Substitutions in a nanobody against Arabidopsis OGG1

The target is OGG1 from Arabidopsis thaliana, an N-glycosylase/DNA lyase that removes oxidized guanine from DNA. The site is a mixture of helices and loops, with several lysines and arginines on its surface.

Target sequence: MKRPRPTSQPSISSTVKPPLSPPVTPILKQKLHRTGTPKWFPLKLTHTELTLPLTFPTGQTFRWKKTGAIQYSGTIGPHLVSLRQRPGDDAVSYCVHCSTSPKSAELALLDFLNAEISLAELWSDFSKKDPRFGELARHLRGARVLRQDPLECLIQFLCSSNNNIARITKMVDFVSSLGLHLGDIDGFEFHQFPSLDRLSRVSEEEFRKAGFGYRAKYITGTVNALQAKPGGGNEWLLSLRKVELQEAVAALCTLPGVGPKVAACIALFSLDQHSAIPVDTHVWQIATNYLLPDLAGAKLTPKLHGRVAEAFVSKYGEYAGWAQTLLFIAELPAQKTLLQSFSQPINKLDESAEVNETSCDTLKP

The starting binder is a 122-residue nanobody: QVQLVESGGGLVQPGGSLRLSCAASGFTFSSYEMTWVRQAPGKGPEWIATIMTAGNFMYDDSTEGRFTISRDNAKNTLYLQMTSLKPEDTALYYCARQQESEEGDWEPFDVRGPGTQVTVSS

Predicted starting complex, target first:
């Protein structure tokens, strides 16, 4: 039950059959406006609502690049944007390099950032429920959960299976290159994420040659399964925003390469499922240290996966996935080094103190 | 009894070359993706390259063009040919096995070797 979708068009092939009508006009060529000298505008999010290094290079997306000392850039649909946050500034600034219009780019950016959800209110609530959260939140302000396009999020996390961040990023860069090129910033190419139809034209062998390994079969299999969905695969994915979390996870797990952890990532980062908990070995350690200490030393099993998720929801409520995201970020090497530096004050009498300064390179492979 | 053992490291001058080997035992080597990783003192692990079962490969940008990953399935051996070595390449180099998984895991390698030291110094 496959229907063409308007998001991108290959040319209708010159078939061997006689033409029956005039050539089909491409329906979905977007009118894109590229800006040579983009202007910066304030975004109405303070540093307590958004901190770029705690939001973008943290494993929820692999399509945003650090394009300057204080700048990150990425795409949201047809829009290529940069965000910049100067030390001491109250608000983040943005600029639009490519868009269908500046207004639609701004609206898409605010939607992508989940800007209607107050992080300050959530973190105040979490801190009342868990003093440990309160201590971490003093040092790790503005770690937002993004609202990504479901197809884009799904394909990114299929690349993540048993994989390292640097390799995932290169695989996601290849997938991105299948879409429309929107511009270059700081030596990085930026593309609109490819449509489901465009993805369907890449064979398993082509993905294997591009270095995807066994994940190639999961991507092609999932693309095929989505194309077979009644009403279309994008519409099917979007419909999961409107169902209960357990139903969304069960539906996602029918897709090749999607297990409980990957399904929870997609649910949390693209489907408005704010209580979803992506349980992996790091989250298991957090859970057994603080929520389920009677399970310390036990082996993570599928049944215990659900108990971990329930423990987080019981502790933090309907936005437990946002709390878990901060706790996960606190365990990343960059943030661990930063947190340790707060606990080791500089002493003038001890200039030769042990190397207790931060390692500066925790977001690279 | 799964085991990976690296060899071929040593002291080399800048601009020099080394060939690292990783001998695999206890599993069907040809069925697994294999990876080289390096770790310099005081730094986190750095992915270098992965070679797939079909023989194609993917590299990190920092070593592309200077390092070549290869495998010999008949000898159960993974290789890293390094050329144009720089002092920045000084690190412990180890190989690792990729396991197929339907779930993402933050630690992607299930088996790694103890590593072989490469030191690039005048």
């Amino acid at each position: 039950m496959k229907r063409p979708r308007p998001t991108s068009q290959p040319s209708i092939s010159s078939t061997v059959k006689p033409p029956l009508s005039p050539p089909v006009t491409p329906i979905l060529k977007q009118k894109l406006h590229r800006t040579g000298t983009p202007k910066w505008f304030p975004l109405k999010l303070t540093h307590t609502e958004l901190t770029l290094p705690l939001t973008f290079p943290t494993g929820q997306t692999f399509r945003w690049k650090k394009t300057g000392a204080i700048q990150y850039s990425g795409t949201i649909g047809p829009h290529l944007v940069s965000l910049r946050q100067r030390p001491g500034d109250d608000a983040v600034s943005y600029c639009v390099h490519c868009s269908t219009s500046p207004k639609s780019a701004e609206l898409a950016l605010l939607d992508f950032l989940n800007a209607e959800i107050s992080l300050a209110e959530l973190w105040s609530d979490f801190s009342k429920k868990d003093p440990r959260f309160g201590e971490l939140a003093r040092h790790l302000r503005g770690a937002r959960v993004l609202r990504q396009d479901p197809l884009e999020c799904l394909i990114q996390f299929l690349c993540s299976s048993n994989n390292n961040i640097a390799r995932i990023t290169k695989m996601v860069d290849f997938v991105s290159s299948l879409g429309l090129h929107l511009g270059d910033i700081d030596g990085f190419e930026f593309h609109q994420f490819p449509s489901l139809d465009r993805l369907s034209r890449v064979s398993e062998e082509e993905f294997r040659k591009a270095g995807f390994g066994y994940r190639a079969k999961y991507i092609t299999g999932t693309v095929n399964a989505l194309q077979a969905k009644p009403g279309g695969g994008n519409e099917w994915l979007l419909s999961l925003r409107k169902v209960e979390l357990q139903e969304a996870v069960a539906a996602l797990c029918t897709l090749p390469g999607v297990g409980p952890k990957v399904a929870a990532c997609i649910a949390l980062f693209s489907l408005d499922q704010h209580s979803a908990i992506p349980v992996d070995t790091h989250v298991w350690q957090i859970a057994t240290n603080y929520l389920l200490p009677d399970l310390a030393g036990a082996k993570l099993t599928p049944k215990l996966h659900g108990r971990v998720a329930e423990a987080f929801v019981s502790k933090y409520g309907e936005y437990a996935g946002w709390a878990q995201t901060l706790l996960f970020i606190a365990e990343l090497p960059a943030q661990k080094t930063l947190l340790q530096s707060f606990s080791q004050p500089i002493n003038k009498l001890d200039e030769s103190a042990e190397v207790n300064e931060t390692s500066c390179d925790t977001l690279k492979p | 009894q799964v085991q990976l053992v690296e060899s071929g490291g040593g002291l080399v001058q800048p601009g020099g070359s080394l060939r690292l080997s990783c001998a695999a035992s206890g599993f069907t080597f040809s069925s697994y993706e294999m990876t080289w990783v390096r770790q310099a003192p005081g730094k986190g692990p750095e992915w270098i390259a992965t070679i797939m079962t079909a023989g194609n490969f993917m590299y990190d940008d920092s070593t592309e063009g200077r390092f070549t990953i290869s495998r010999d399935n008949a000898k159960n051996t993974l290789y890293l040919q390094m050329t144009s070595l720089k002092p920045e390449d000084t690190a412990l180099y180890y190989c690792a096995r990729q396991q197929e998984s339907e779930e993402g895991d933050w630690e992607p390698f299930d088996v790694r070797g103890p590593g072989t030291q490469v030191t690039v110094s005048s």

Numbering is sequential along each chain and follows no antibody scheme. All structures and binding effects here are inferred by computation, not observed in experiments.

At the start, binder E33 in CDR1 forms salt bridges with target R167 and R215. In the binder's framework, W47 rests against target N164, A166, R167 and K170, and D61 pairs with that same lysine. CDR2 covers the area around target G211, while CDR3 hydrogen-bonds to target N162, Y214 and Y218.

1. M58S, in CDR2, is predicted to leave the binder on par with the starting design, which remains the running best. The methionine lies against target K170, M171 and G211, whereas serine only grazes target K170 and P4. The binder shifts, losing CDR3 hydrogen bonds to target Y214 and Y218 and gaining framework ones to target T358. The methionine's packing appears to be either dispensable or compensated.

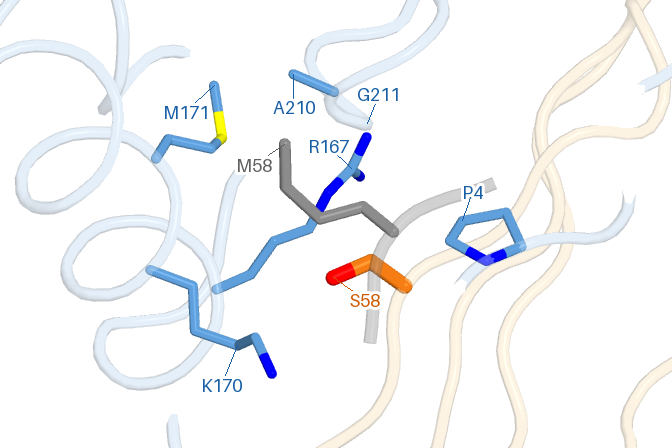
M58S near target K170, M171 and G211, with the old side chain gray, the new one orange and target residues blue. Here and below, any dashes link polar atoms that lie close in one sampled model; the text follows the consensus of the predictions, so the two can differ.

2. M52R, in CDR2, is computed to reduce affinity sharply, and methionine stays. It sits against target G211, but the arginine mutant cannot be placed reliably, so there are no new contacts to interpret. A long, positive side chain is plausibly unwelcome near target R167 and R215.

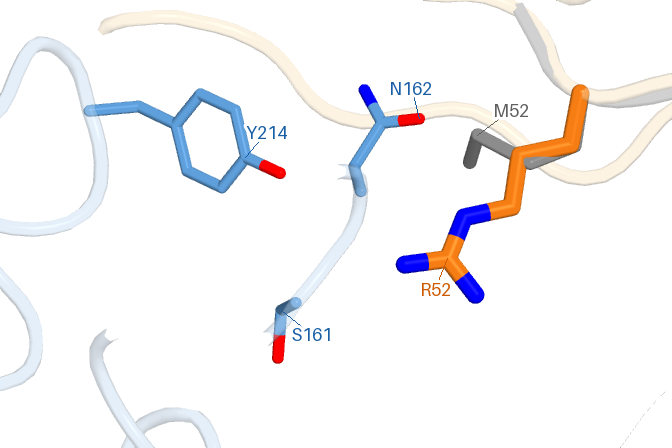
M52R with target S161, N162 and Y214, the old binder superimposed on the new pose.

3. Relative to the running best, M52V makes the modelled interaction stronger, and it is carried forward. Valine meets target G213 where methionine met G211. As the binder resettles, its E33 gains packing against target Y214, although hydrogen bonds to target R208 and Y218 go. Glycines present little more than backbone, so a compact hydrophobic residue may seat better on this loop than either methionine or arginine.

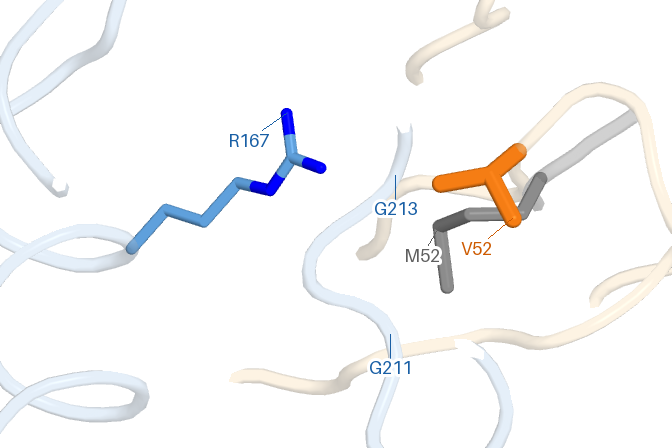
M52V beside target R167, G211 and G213.

4. The Q99A+E103V mutant, in CDR3, is expected to bind about as well as the running best, and neither substitution is kept. Binder residue 99 only brushes target N162 and Y214 either way, while residue 103 trades packing against target G259 for glancing contact with N162 and P260. The loop gains hydrogen bonds, including one to target D280, but loses packing against target Y214 and L300. These changes may simply cancel.

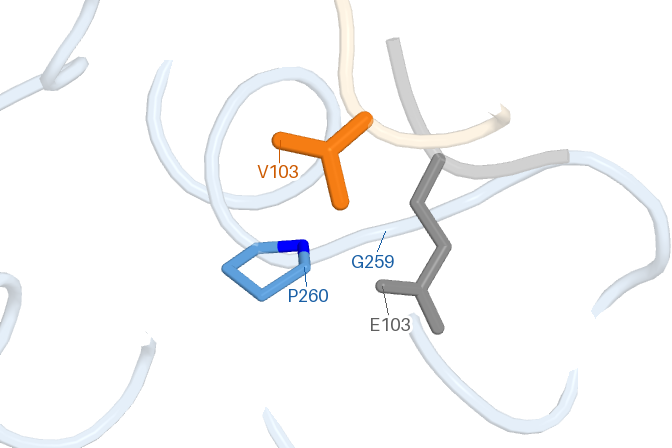
E103V with target G259 and P260.

5. In terms of predicted binding, M58F makes the binder inferior to the running best, and it is dropped. The ring keeps contact with target K170 and G211 but exchanges M171 for R167. The pose moves, binder E33 loses its salt bridge to target R215, and binder W47 comes off target R167. I infer that fitting a rigid ring here costs contacts nearby.

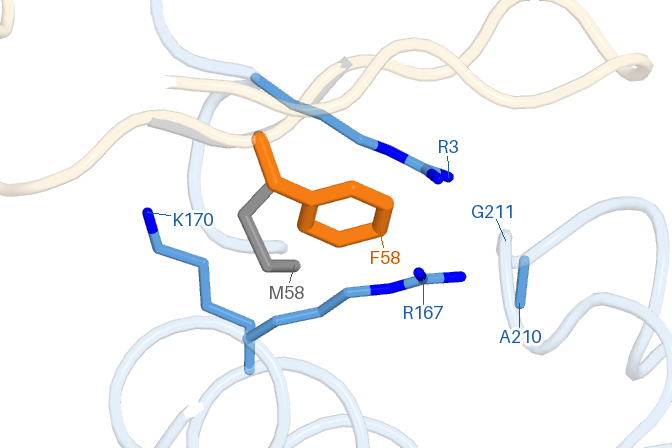
M58F among target R167, K170, A210 and G211, the old binder superimposed on the new pose.

6. F57T+Q99G is computed to enhance affinity and becomes the running best. Binder residue 57, in CDR2, skims target A210 and G211 both before and after. Glycine 99 makes a backbone hydrogen bond to target N162, which glutamine hardly reached. In the shifted pose, binder F109 meets target N164, while some packing against target Y214 is lost. Glycine may free CDR3 to rearrange, but neither substitution is tested alone, so the credit belongs to the pair.

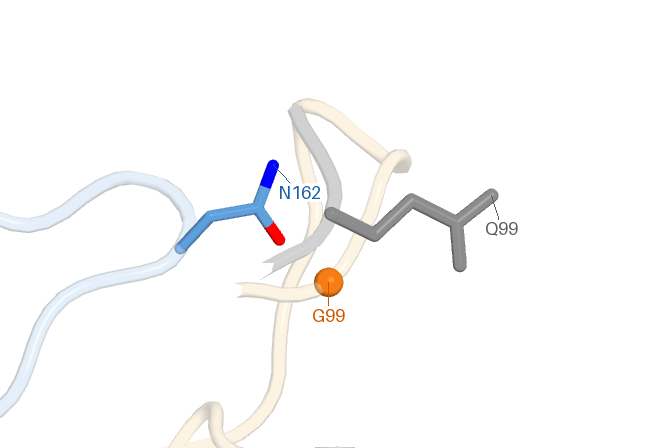
Q99G beside target N162, the old binder superimposed on the new pose.

7. Compared with the running best, E103F strengthens the predicted interaction, and it is kept. The glutamate makes only marginal contact with target N162 and G259 to K261. With a shift in pose, phenylalanine settles on a different patch, formed by target D280, L300, T301, P302 and H305, although binder G99 loses its hydrogen bond. A nonpolar side chain probably suits this patch because it can cover leucine and proline without bringing negative charge to the aspartate.

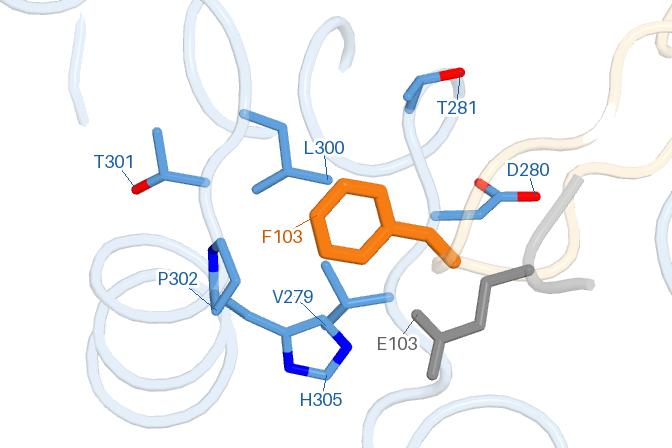
E103F with target D280, L300, T301, P302 and H305.

8. The N56D mutant, in CDR2, is expected to show binding on par with the running best, which stays unchanged. Asparagine lies against target R208, and aspartate contacts both R208 and K209. The charges are complementary, but no salt bridge appears, which may be why so little changes.

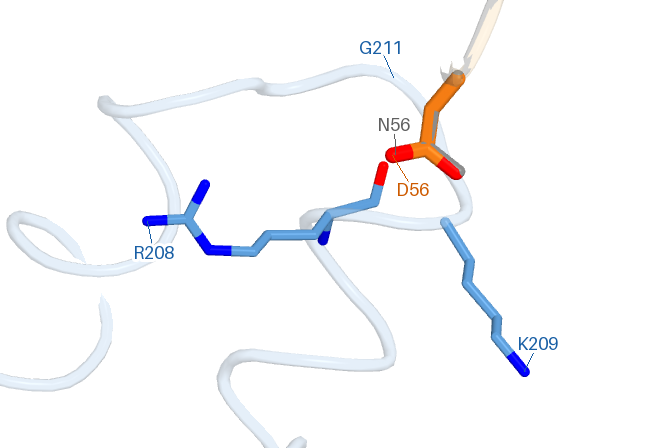
N56D near target R208, K209 and G211.

9. M58Y is predicted to make the binder far inferior to the running best, and methionine is retained. Tyrosine hydrogen-bonds to target Q9 and the backbone of target A210 and G211, but gives up methionine's contact with target M171. The binder shifts, pulling its W47 off target R167 and K170 and its T50 off R167. As with phenylalanine, the ring seems to disrupt the neighbouring packing, and new hydrogen bonds do not repay the loss.

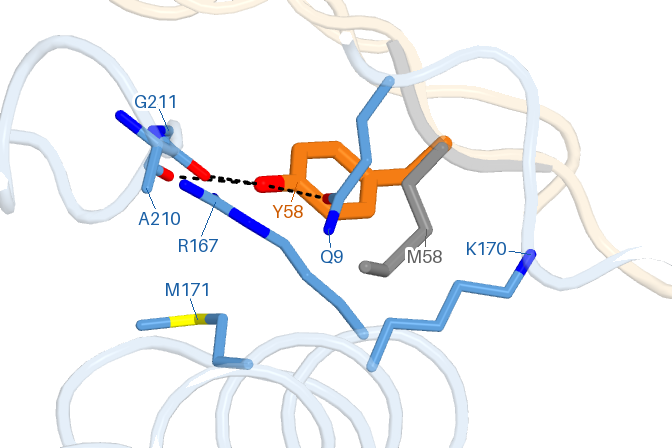
M58Y among target Q9, R167, K170, M171, A210 and G211, the old binder superimposed on the new pose.

10. F103L+W106Y, in CDR3, is computed to be affinity-neutral and is not carried forward. Leucine holds target D280 and L300 but lets go of the rest of that patch. Binder W106 contacts target I165, F328 and L332; tyrosine keeps F328, adds target F62 and I168, and hydrogen-bonds to the backbone of target G59. Smaller side chains of similar character seem adequate, at least together.

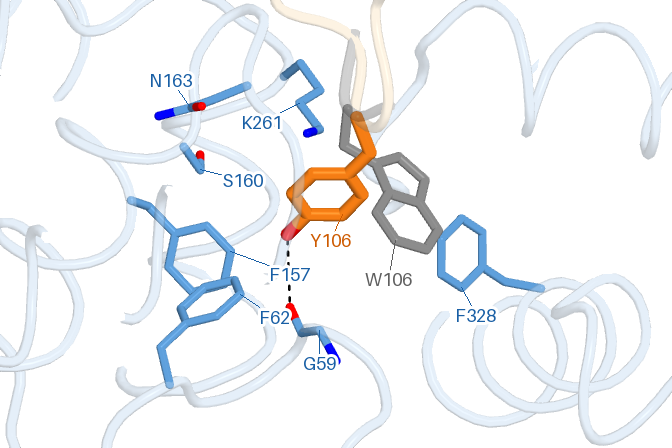
W106Y with target G59, F62 and F328.

11. Relative to the running best, N56D+E100N makes the modelled interaction slightly stronger, and both substitutions are kept. Binder residue 56 stays against target R208. Residue 100, in CDR3, still grazes target N162 and loses a faint contact with target Y214. Since N56D alone is neutral on the same background, the small gain probably comes from E100N or from the combination. The contacts do not explain it.

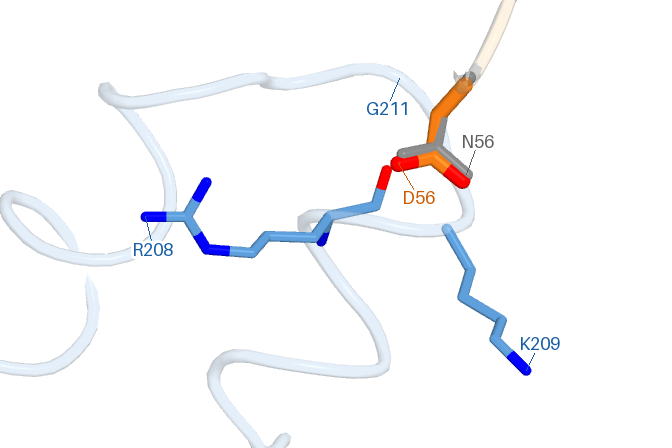
N56D, made together with E100N, beside target R208, K209 and G211.

12. The D105H mutant, in CDR3, is expected to bind more weakly than the running best, and aspartate stays. Although close to the like charge of target D280, the aspartate hydrogen-bonds to target T281 while its backbone pairs with target N162 and N163. Histidine keeps the N163 link but turns to target S160, K261 and V262, and binder G104 and W106 lose backbone hydrogen bonds. Disturbing this network apparently outweighs any relief of repulsion.

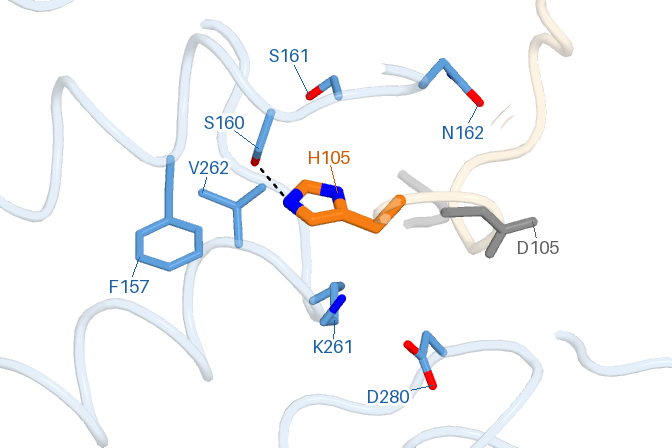
D105H among target S160, N162, K261, V262 and D280.

13. In terms of predicted binding, D105T+W106Q leaves the binder level with the running best, and the pair is set aside. Threonine retains a backbone hydrogen bond to target N162. Glutamine abandons tryptophan's pocket around target F62, I165 and F328 for T281 and L300, and binder F103 loses much of its packing. In the altered pose, binder P45 picks up target S359 to D361, which might compensate, though the contacts do not clearly explain why so much loss is tolerated.

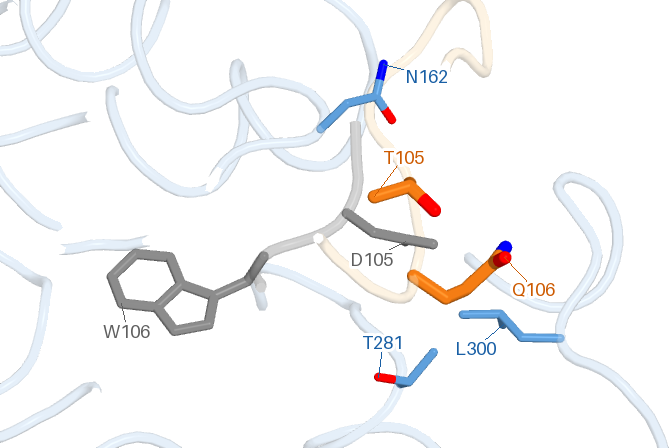
D105T+W106Q with target N162, T281 and L300, the old binder superimposed on the new pose.

14. F103V is computed to be neutral for affinity, so phenylalanine remains. Valine keeps contact with target D280 but not L300, T301 or P302, while the framework gains contacts with the target's C-terminal tail. The benefit of E103F may therefore owe more to replacing glutamate than to the ring itself. Valine gives no gain in mutant 4, but there it accompanies Q99A and sits elsewhere, so the loop's context probably matters.

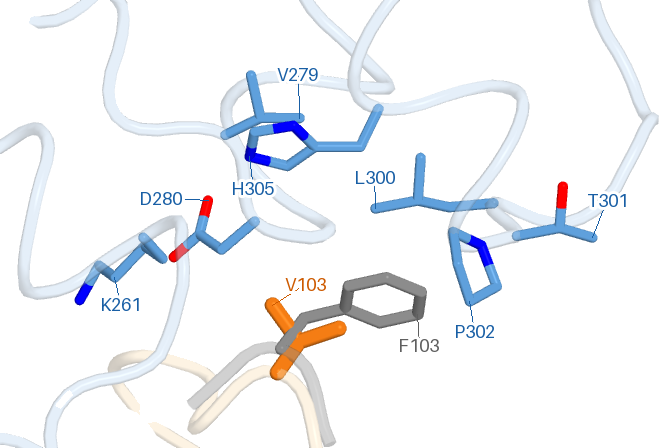
F103V with target D280, L300, T301 and P302.

The best design overall is mutant 11, which carries M52V+N56D+F57T+Q99G+E100N+E103F. It is predicted to bind far better than the start, and its interface is modelled with confidence.

Final sequence: QVQLVESGGGLVQPGGSLRLSCAASGFTFSSYEMTWVRQAPGKGPEWIATIVTAGDTMYDDSTEGRFTISRDNAKNTLYLQMTSLKPEDTALYYCARQGNSEFGDWEPFDVRGPGTQVTVSS

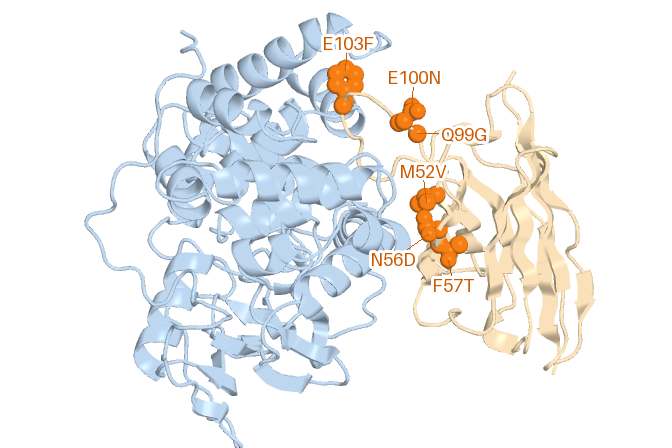
The final complex, with the target pale blue, the binder pale orange and the side chains that differ from the start as orange spheres.

The predictions favor a binder that meets this target's basic surface with acids and close packing. Binder E33 pairs with target R167 and R215, binder D61 and E64 pair with target K170, and binder W47 and T50 lie against R167, although none of these binder positions is varied here. In CDR2, position 52 does best with compact valine and poorly with arginine. Position 58 accepts flexible methionine or small serine, but aromatic rings there are disfavored.

In CDR3, the predictions favor a backbone that hydrogen-bonds along target N162 and N163, and they support glycine at binder position 99 when paired with threonine at 57. In that setting, position 103 prefers a nonpolar side chain near target D280 and L300, and it need not be aromatic. Position 105 favors aspartate over histidine. An aromatic residue at 106 fills the pocket by target F62 and F328, though threonine at 105 with glutamine at 106 is tolerated. Above all, the predictions argue against bulky substitutions that gain contacts of their own while displacing those of their neighbours.